# Designing a minibinder against SsrA-binding protein

The target was SsrA-binding protein from Candidatus Saccharibacteria, a member of the family that works with tmRNA to rescue stalled bacterial ribosomes.

Target sequence: MVKKRPEPPSIVNRRAFYDYHVQTQNELTAGMVLSGAEVRAIRDGRANLKGAFVSVKNDELWLNNASLSLRASGPGNDITVDSRPRKLLASKKQISDLIKAKQSGLTIVPIKILAGGRYIKAVIAPAKGKKTYDKRQVLKKRAEMRDIRQADKLRRKATT

The starting design was a helical minibinder of 63 residues: DKESEEILYNILLAILKQLDDEDFQEVFQILALAAMKLGDDILFDVILKAFEEADEEEEEENQ

Backbone model:
Amino acid sequence: MVKKRPEPPSIVNRRAFYDYHVQTQNELTAGMVLSGAEVRAIRDGRANLKGAFVSVKNDELWLNNASLSLRASGPGNDITVDSRPRKLLASKKQISDLIKAKQSGLTIVPIKILAGGRYIKAVIAPAKGKKTYDKRQVLKKRAEMRDIRQADKLRRKATT
Amino acid sequence: DKESEEILYNILLAILKQLDDEDFQEVFQILALAAMKLGDDILFDVILKAFEEADEEEEEENQ
Repeated sequence: MVKKRPEPPSIVNRRAFYDYHVQTQNELTAGMVLSGAEVRAIRDGRANLKGAFVSVKNDELWLNNASLSLRASGPGNDITVDSRPRKLLASKKQISDLIKAKQSGLTIVPIKILAGGRYIKAVIAPAKGKKTYDKRQVLKKRAEMRDIRQADKLRRKATT
Repeated sequence: DKESEEILYNILLAILKQLDDEDFQEVFQILALAAMKLGDDILFDVILKAFEEADEEEEEENQ
């Protein structure tokens, strides 16, 4: 039996929720058209989704600005960073829904790439960019919520 | 129709169980692209269902 659990199991866009108001209720999972080298790069975790986005061209979805570190074949095993657009594989209905989201002024961002299965999938969602001061308030709110949870946890231990 | 979808699903699933991992991705891309070109969401969903089931059956022995 071939080992099925690569590490890491997914490539997360760490900036997605920091930079955007993501519509998680409207997430979809799409396949990807990839070369063998690109699949290997993704499964090895050699991918970066910072600044990546999904565009629509001719009723097709394209993942842009996703950087993969590819190994060249041959001596030296040179590494090339490739950010070419990559076609996403989704149903006609899914594509139509995302086209409507783009028409309403939303952008479409990758949340993560699922690298753990036998075929590679991308989780994408409609989103709206945040202003700079909005990002600061989110970080402050998360820090405050963490402190509140810590304090509540200590109270529970004291109360038995 | 429903019976044809079930027959296609089961045939596809049987074939997918014999593929190695590199061929699995490649076959998925070819079939999904074909369904997209035809504009056939029923076919697309059958393909996706078979691939997801074949993927899940591989994880049994090692949690």

The site on the target took in strand residues G31, M32 and K87 to L89, the neighboring V33 and L34, the stretch from A90 to K93, and the G117 to I120 loop with K121 just beyond it. The binder faced it mainly with its second and third helices.

All structures and outcomes here were computed predictions, and none came from an experiment. Each mutant was built on the best design so far and compared with it, and replacements were carried forward only when the prediction improved.

1. Introduced into the starting design, A32M/E52D/E53Q produced a predicted gain in binding. Binder M32, in helix 2, lay against target L89 as the alanine had, perhaps covering it better with its longer side chain. In helix 3, D52 kept the hydrogen bond to target Y119 and the salt bridge to target K121, while position 53 had no lasting contact either way. No single replacement could be credited, and all three were carried forward.

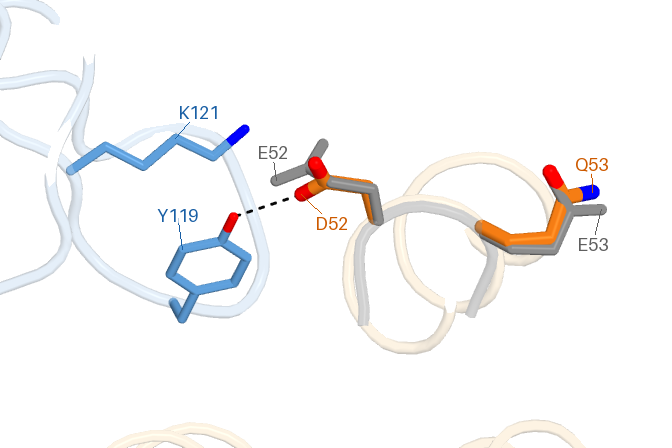
E52D and E53Q near target Y119 and K121, with old side chains in gray, new ones in orange and target residues in blue. These views use one predicted model apiece and draw its polar contacts as dashes; the text counts only contacts that most of the models share.

2. L48K: no change in predicted binding. The helix 3 leucine had only grazed target Y119, and the lysine grazed that residue and target T29. A position this marginal apparently had room for a charge.

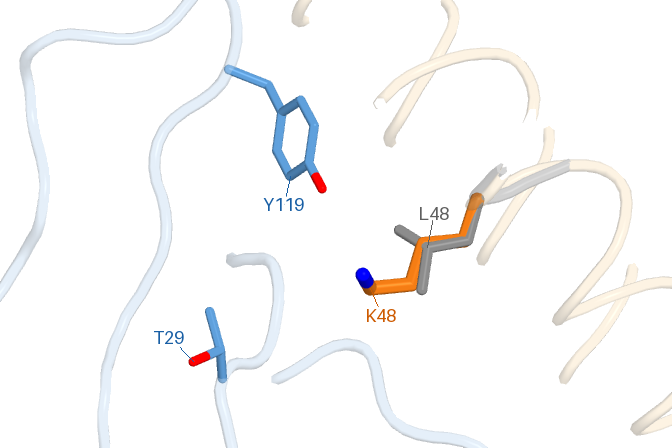
L48K beside target T29 and Y119.

3. The prediction for F28L/L33I/D55N was affinity-reducing. Binder F28, in helix 2, had spanned target G31, L89 and Y119, but leucine reached only Y119. I33 held on to target V33 and lost K87 and L89, while N55 kept its hydrogen bond to the backbone of target R118. Thinner hydrophobic cover over L89 was a plausible cause.

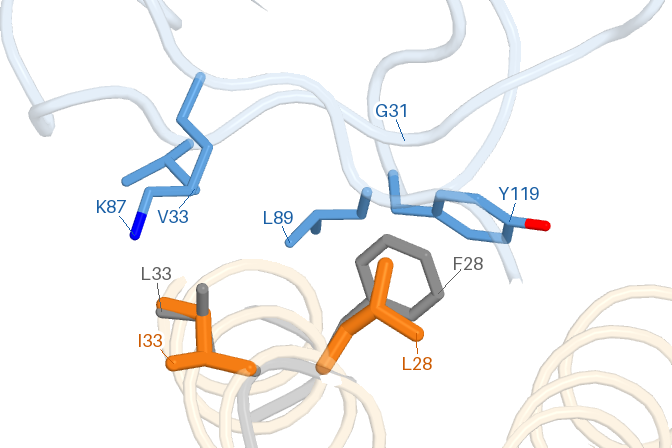
L33I and F28L with target G31, V33, K87, L89 and Y119.

4. Basically, E22D/F28P/L48E pushed predicted binding far downward. Proline at 28 made none of the phenylalanine's steady contacts, and binder Q25 lost its hydrogen bond to the backbone of target M32. Positions 22 and 48 had little or no contact before or after. Suspicion therefore fell on the proline, which both removed an aromatic ring and could distort helix 2.

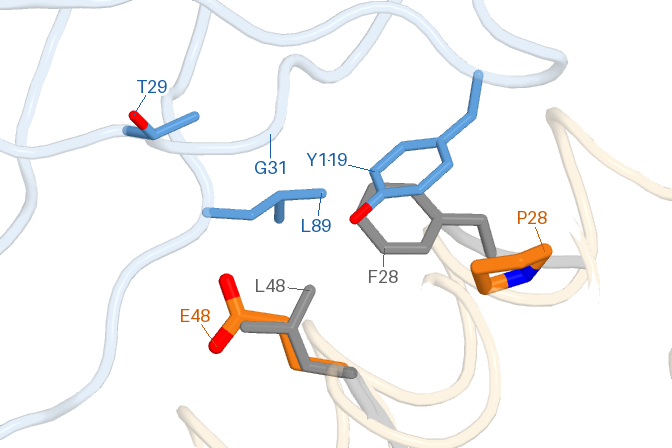
F28P and L48E with target T29, G31, L89 and Y119.

5. The predicted effect of L19K/Q25M/Q63H on binding was strongly negative. Binder Q25, in helix 2, had hydrogen-bonded to the backbone of target M32 and I120 and rested against V39 and Y119. Methionine, which has no side-chain amide, kept only the Y119 contact. Loop residue 19 retained its backbone bond to target R118 and the terminal residue 63 had hardly been involved, so the missing amide was the likeliest explanation.

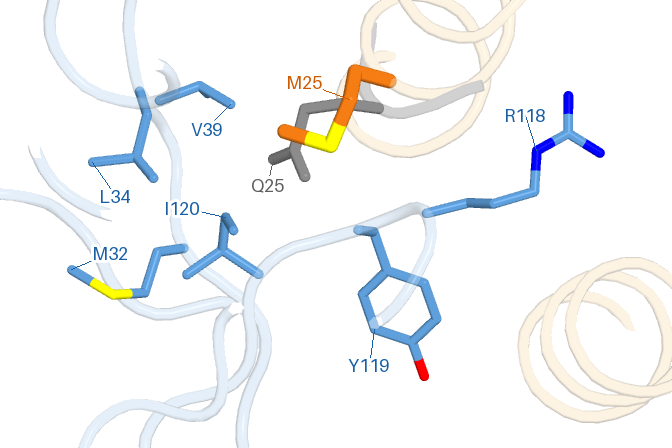
Q25M among target M32, L34, V39, R118, Y119 and I120.

6. The F24E/F28V/F44Q variant was predicted to bind much less tightly than the best design so far. Binder F24 had covered target R118 and Y119, F28 had bridged G31, L89 and Y119, and F44, in helix 3, had sat over L89, A90 and S91. With these rings gone, the binder could not be placed reliably. Too much of the hydrophobic face had probably been removed.

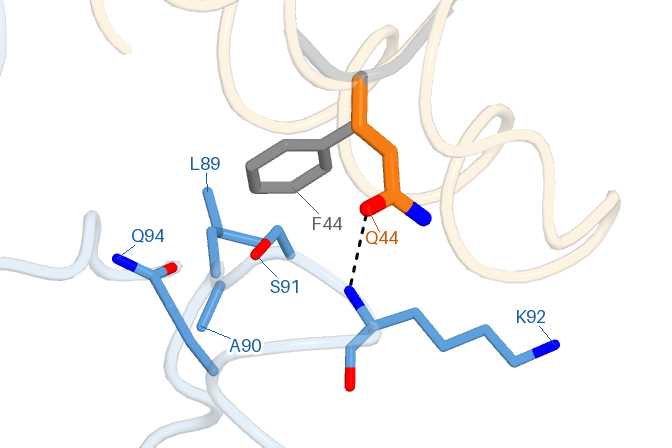
F44Q with target L89, A90, S91, K92 and Q94.

7. Introduced into the best design so far, F24M produced a loss in predicted binding. Methionine still touched target R118 but no longer reached Y119. A new salt bridge from binder D55 to target K121 did not make up the difference. This lone replacement suggested that a broad, flat ring suited the arginine and tyrosine better than a flexible chain did.

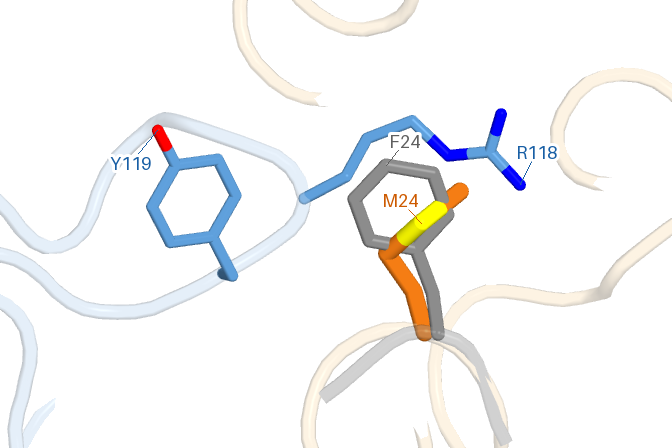
F24M next to target R118 and Y119.

8. L16G: a better binder, by prediction. The helix 1 leucine had only brushed target R118, whereas the glycine formed a backbone hydrogen bond to it. Dropping the side chain may have let the arginine approach the main chain. Elsewhere, binder D52 settled against target Y119 and F28 lost touch with target G31. L16G joined the earlier three replacements in the best design so far.

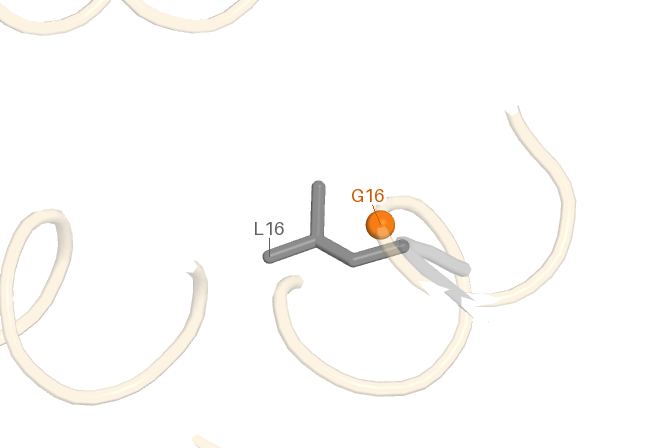
L16G, with no target residue near enough to be drawn.

9. The prediction for D41Y/D55T/Q63W was strongly affinity-reducing. Binder D41, in helix 3, had hydrogen-bonded to the backbone of target K92 and K93, where a carboxylate is well suited to accept bonds from the start of a helix. Tyrosine stayed close but lost those bonds, and T55 lost the bond to the backbone of target R118. Binder K37 also came near the like-charged target K87. The lost hydrogen bonds probably outweighed W63's new contact with target R5.

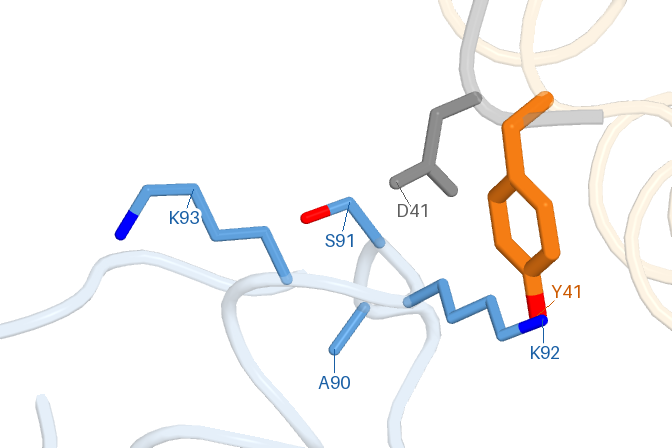
D41Y with target A90, S91, K92 and K93.

10. Basically, Q29E/L33E/D45N pushed predicted binding nowhere. In helix 2, E29 preserved the glutamine's contact with target V33 and its hydrogen bond to the backbone of L34. E33 gave up target L89 but formed a salt bridge with K87, which may have been an even trade. Position 45 stayed out of the interface.

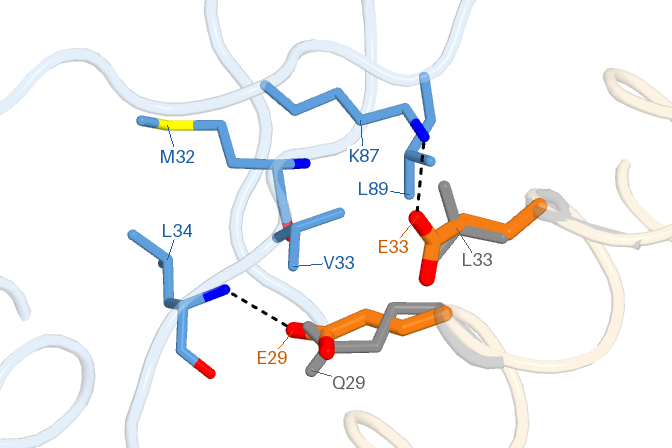
Q29E and L33E with target M32, V33, L34, K87 and L89.

11. The predicted effect of N62T on binding was neutral. The asparagine, at the far end of helix 3, had only fleeting contact with target K3, and threonine had no steady partner. There seemed to be little to lose here.

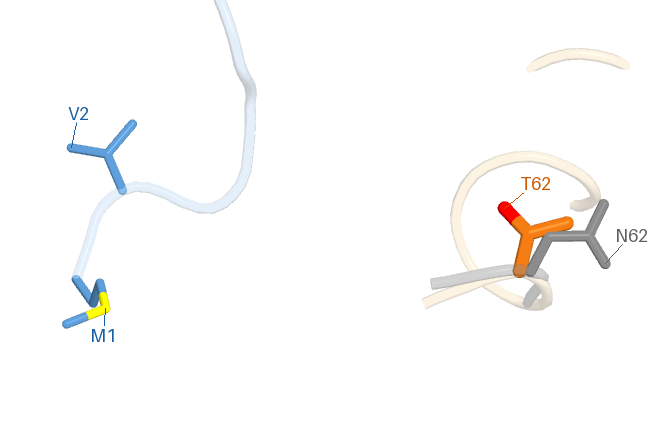
N62T near target M1 and V2.

12. The D21A/F28S/L48F variant was predicted to bind less tightly than the best design so far. Alanine at 21, in helix 2, lost the salt bridge to target R118, and serine at 28 lost target L89 and scarcely reached Y119. F48 spread across target T29, A30, Y119 and K121, and binder M32 and F51 also met Y119. These additions apparently could not offset the losses, which included D52's hydrogen bond to that tyrosine.

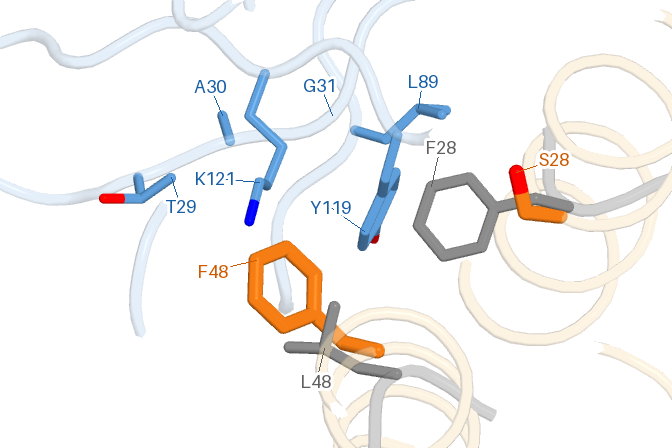
L48F and F28S with target T29, A30, G31, L89, Y119 and K121.

13. Introduced into the best design so far, F24D/F28L/L48G produced a large loss in predicted binding. D24 formed a salt bridge with target R118, but binder D21 lost its own, and D24 did not reach target Y119. L28 again missed target L89, while G48 remained marginal. Relocating a salt bridge seemed poor compensation for two aromatic rings.

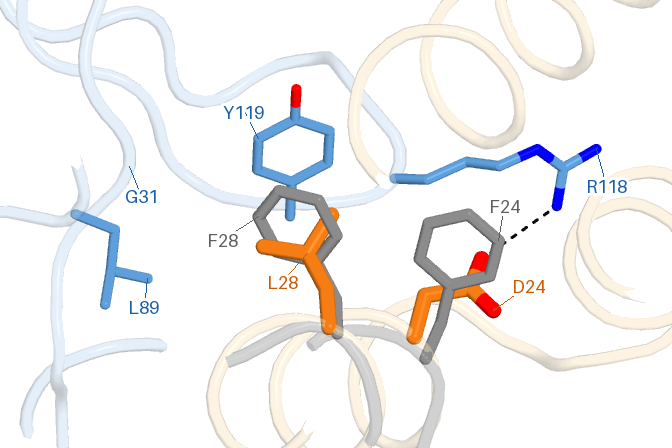
F28L and F24D with target G31, L89, R118 and Y119.

14. F28S: a worse binder in the prediction. The small, polar serine abandoned target L89 and only skimmed Y119. Binder M32 picked up a contact with Y119 and D52 regained its salt bridge to target K121, but neither rescued the design. This isolated a cost at position 28, probably the loss of the ring linking the two target side chains.

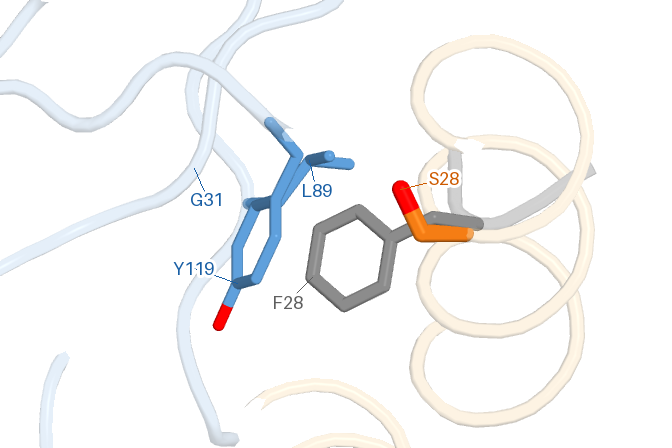
F28S with target G31, L89 and Y119.

15. The prediction for D41Y/D52K/D55Y was strongly affinity-reducing. These helix 3 aspartates had hydrogen-bonded, respectively, to the backbone of target K92 and K93, to target Y119 and to the backbone of target R118. Without them, no trustworthy bound arrangement emerged. Losing acidic groups and adding a lysine likely suited this basic surface badly, though the individual shares were unknown.

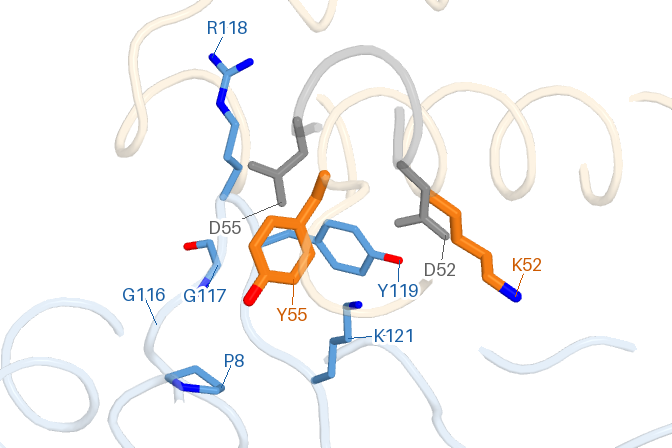
D55Y and D52K with target P8, G116, G117, R118, Y119 and K121.

16. Basically, F24M pushed predicted binding downward, this time in the design carrying G16. As in mutant 7, methionine kept target R118 and lost Y119, and here binder D52 also stopped leaning on Y119. The preference for phenylalanine held in both backgrounds.

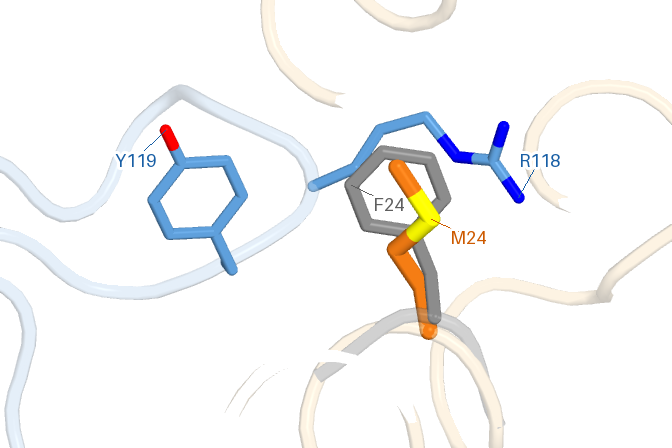
F24M in the G16 design, beside target R118 and Y119.

17. The predicted effect of D21A on binding was neutral. The salt bridge to target R118 disappeared, leaving alanine with only a glancing contact. The charge pair may have added little because several other binder residues still held R118. This also pointed away from D21A as the cause of the loss in mutant 12.

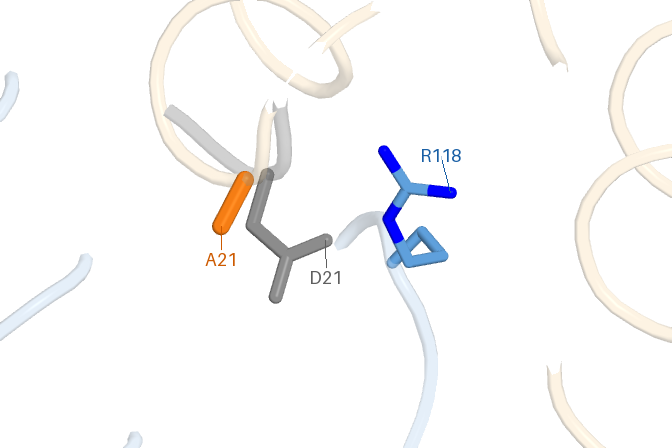
D21A beside target R118.

18. The A54G variant was predicted to bind less tightly than the best design so far. Neither residue had a steady contact with the target, and neighboring D55 actually gained one with target G117, so the contacts did not explain the result. Glycine may have made helix 3 less stable.

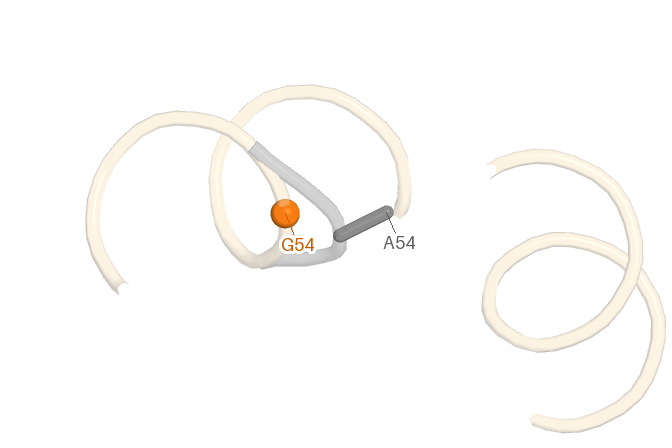
A54G, with no target residue close enough to appear.

19. Introduced into the best design so far, F28Y/M36R/E58N produced a predicted loss in binding. Y28 kept target L89 and Y119 and added G31. In helix 2, R36 left the methionine's place against target L89, forming a salt bridge with target E60 and hydrogen bonds to the backbone of D59 and A90. N58, in helix 3, nearly lost contact with target R118. Uncovering L89, loosening R118 or accommodating the tyrosine's hydroxyl could each have contributed.

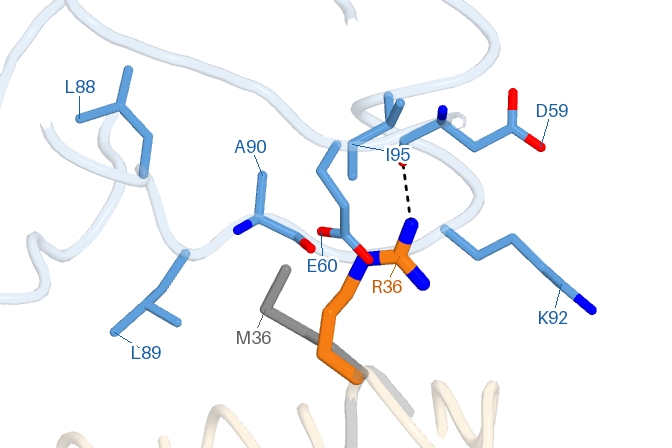
M36R with target D59, E60, L88, L89, A90, K92 and I95.

The best design overall was mutant 8, which carried L16G/A32M/E52D/E53Q. It was predicted to bind better than the starting design, with a confidently modelled interface.

Final sequence: DKESEEILYNILLAIGKQLDDEDFQEVFQILMLAAMKLGDDILFDVILKAFDQADEEEEEENQ

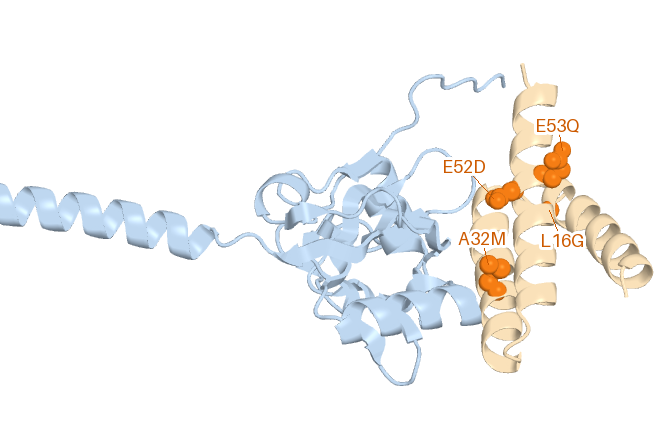
The whole final complex, with the target in pale blue, the binder in pale orange and side chains that differ from the start as orange spheres.

For this target, the predictions favored a hydrophobic face over L89 and Y119. The firmest evidence was for phenylalanine at binder positions 24 and 28, where single replacements reduced predicted binding. Binder M32, L33, M36 and F44 completed the cover around target L89, although none was tested alone.

Around that face, the predictions favored hydrogen bonds, many involving a backbone. Glycine at binder position 16 offered its main chain to target R118. Binder Q25 bonded to target M32 and I120, D41 to K92 and K93, D52 to Y119, and D55 to R118. Support for that glutamine and those aspartates came from combined replacements, so it was less direct. Salt bridges seemed less decisive, since the one from binder D21 was dispensable and new ones did not rescue missing rings.

The changes to avoid, by these predictions, were small or non-aromatic residues at binder positions 24 and 28, glycine at 54 and, probably, proline within helix 2 or replacements that remove the hydrogen bonds at 25, 41 and 55. Positions 21, 48 and 62 tolerated alanine, lysine and threonine, respectively, with no predicted gain or loss.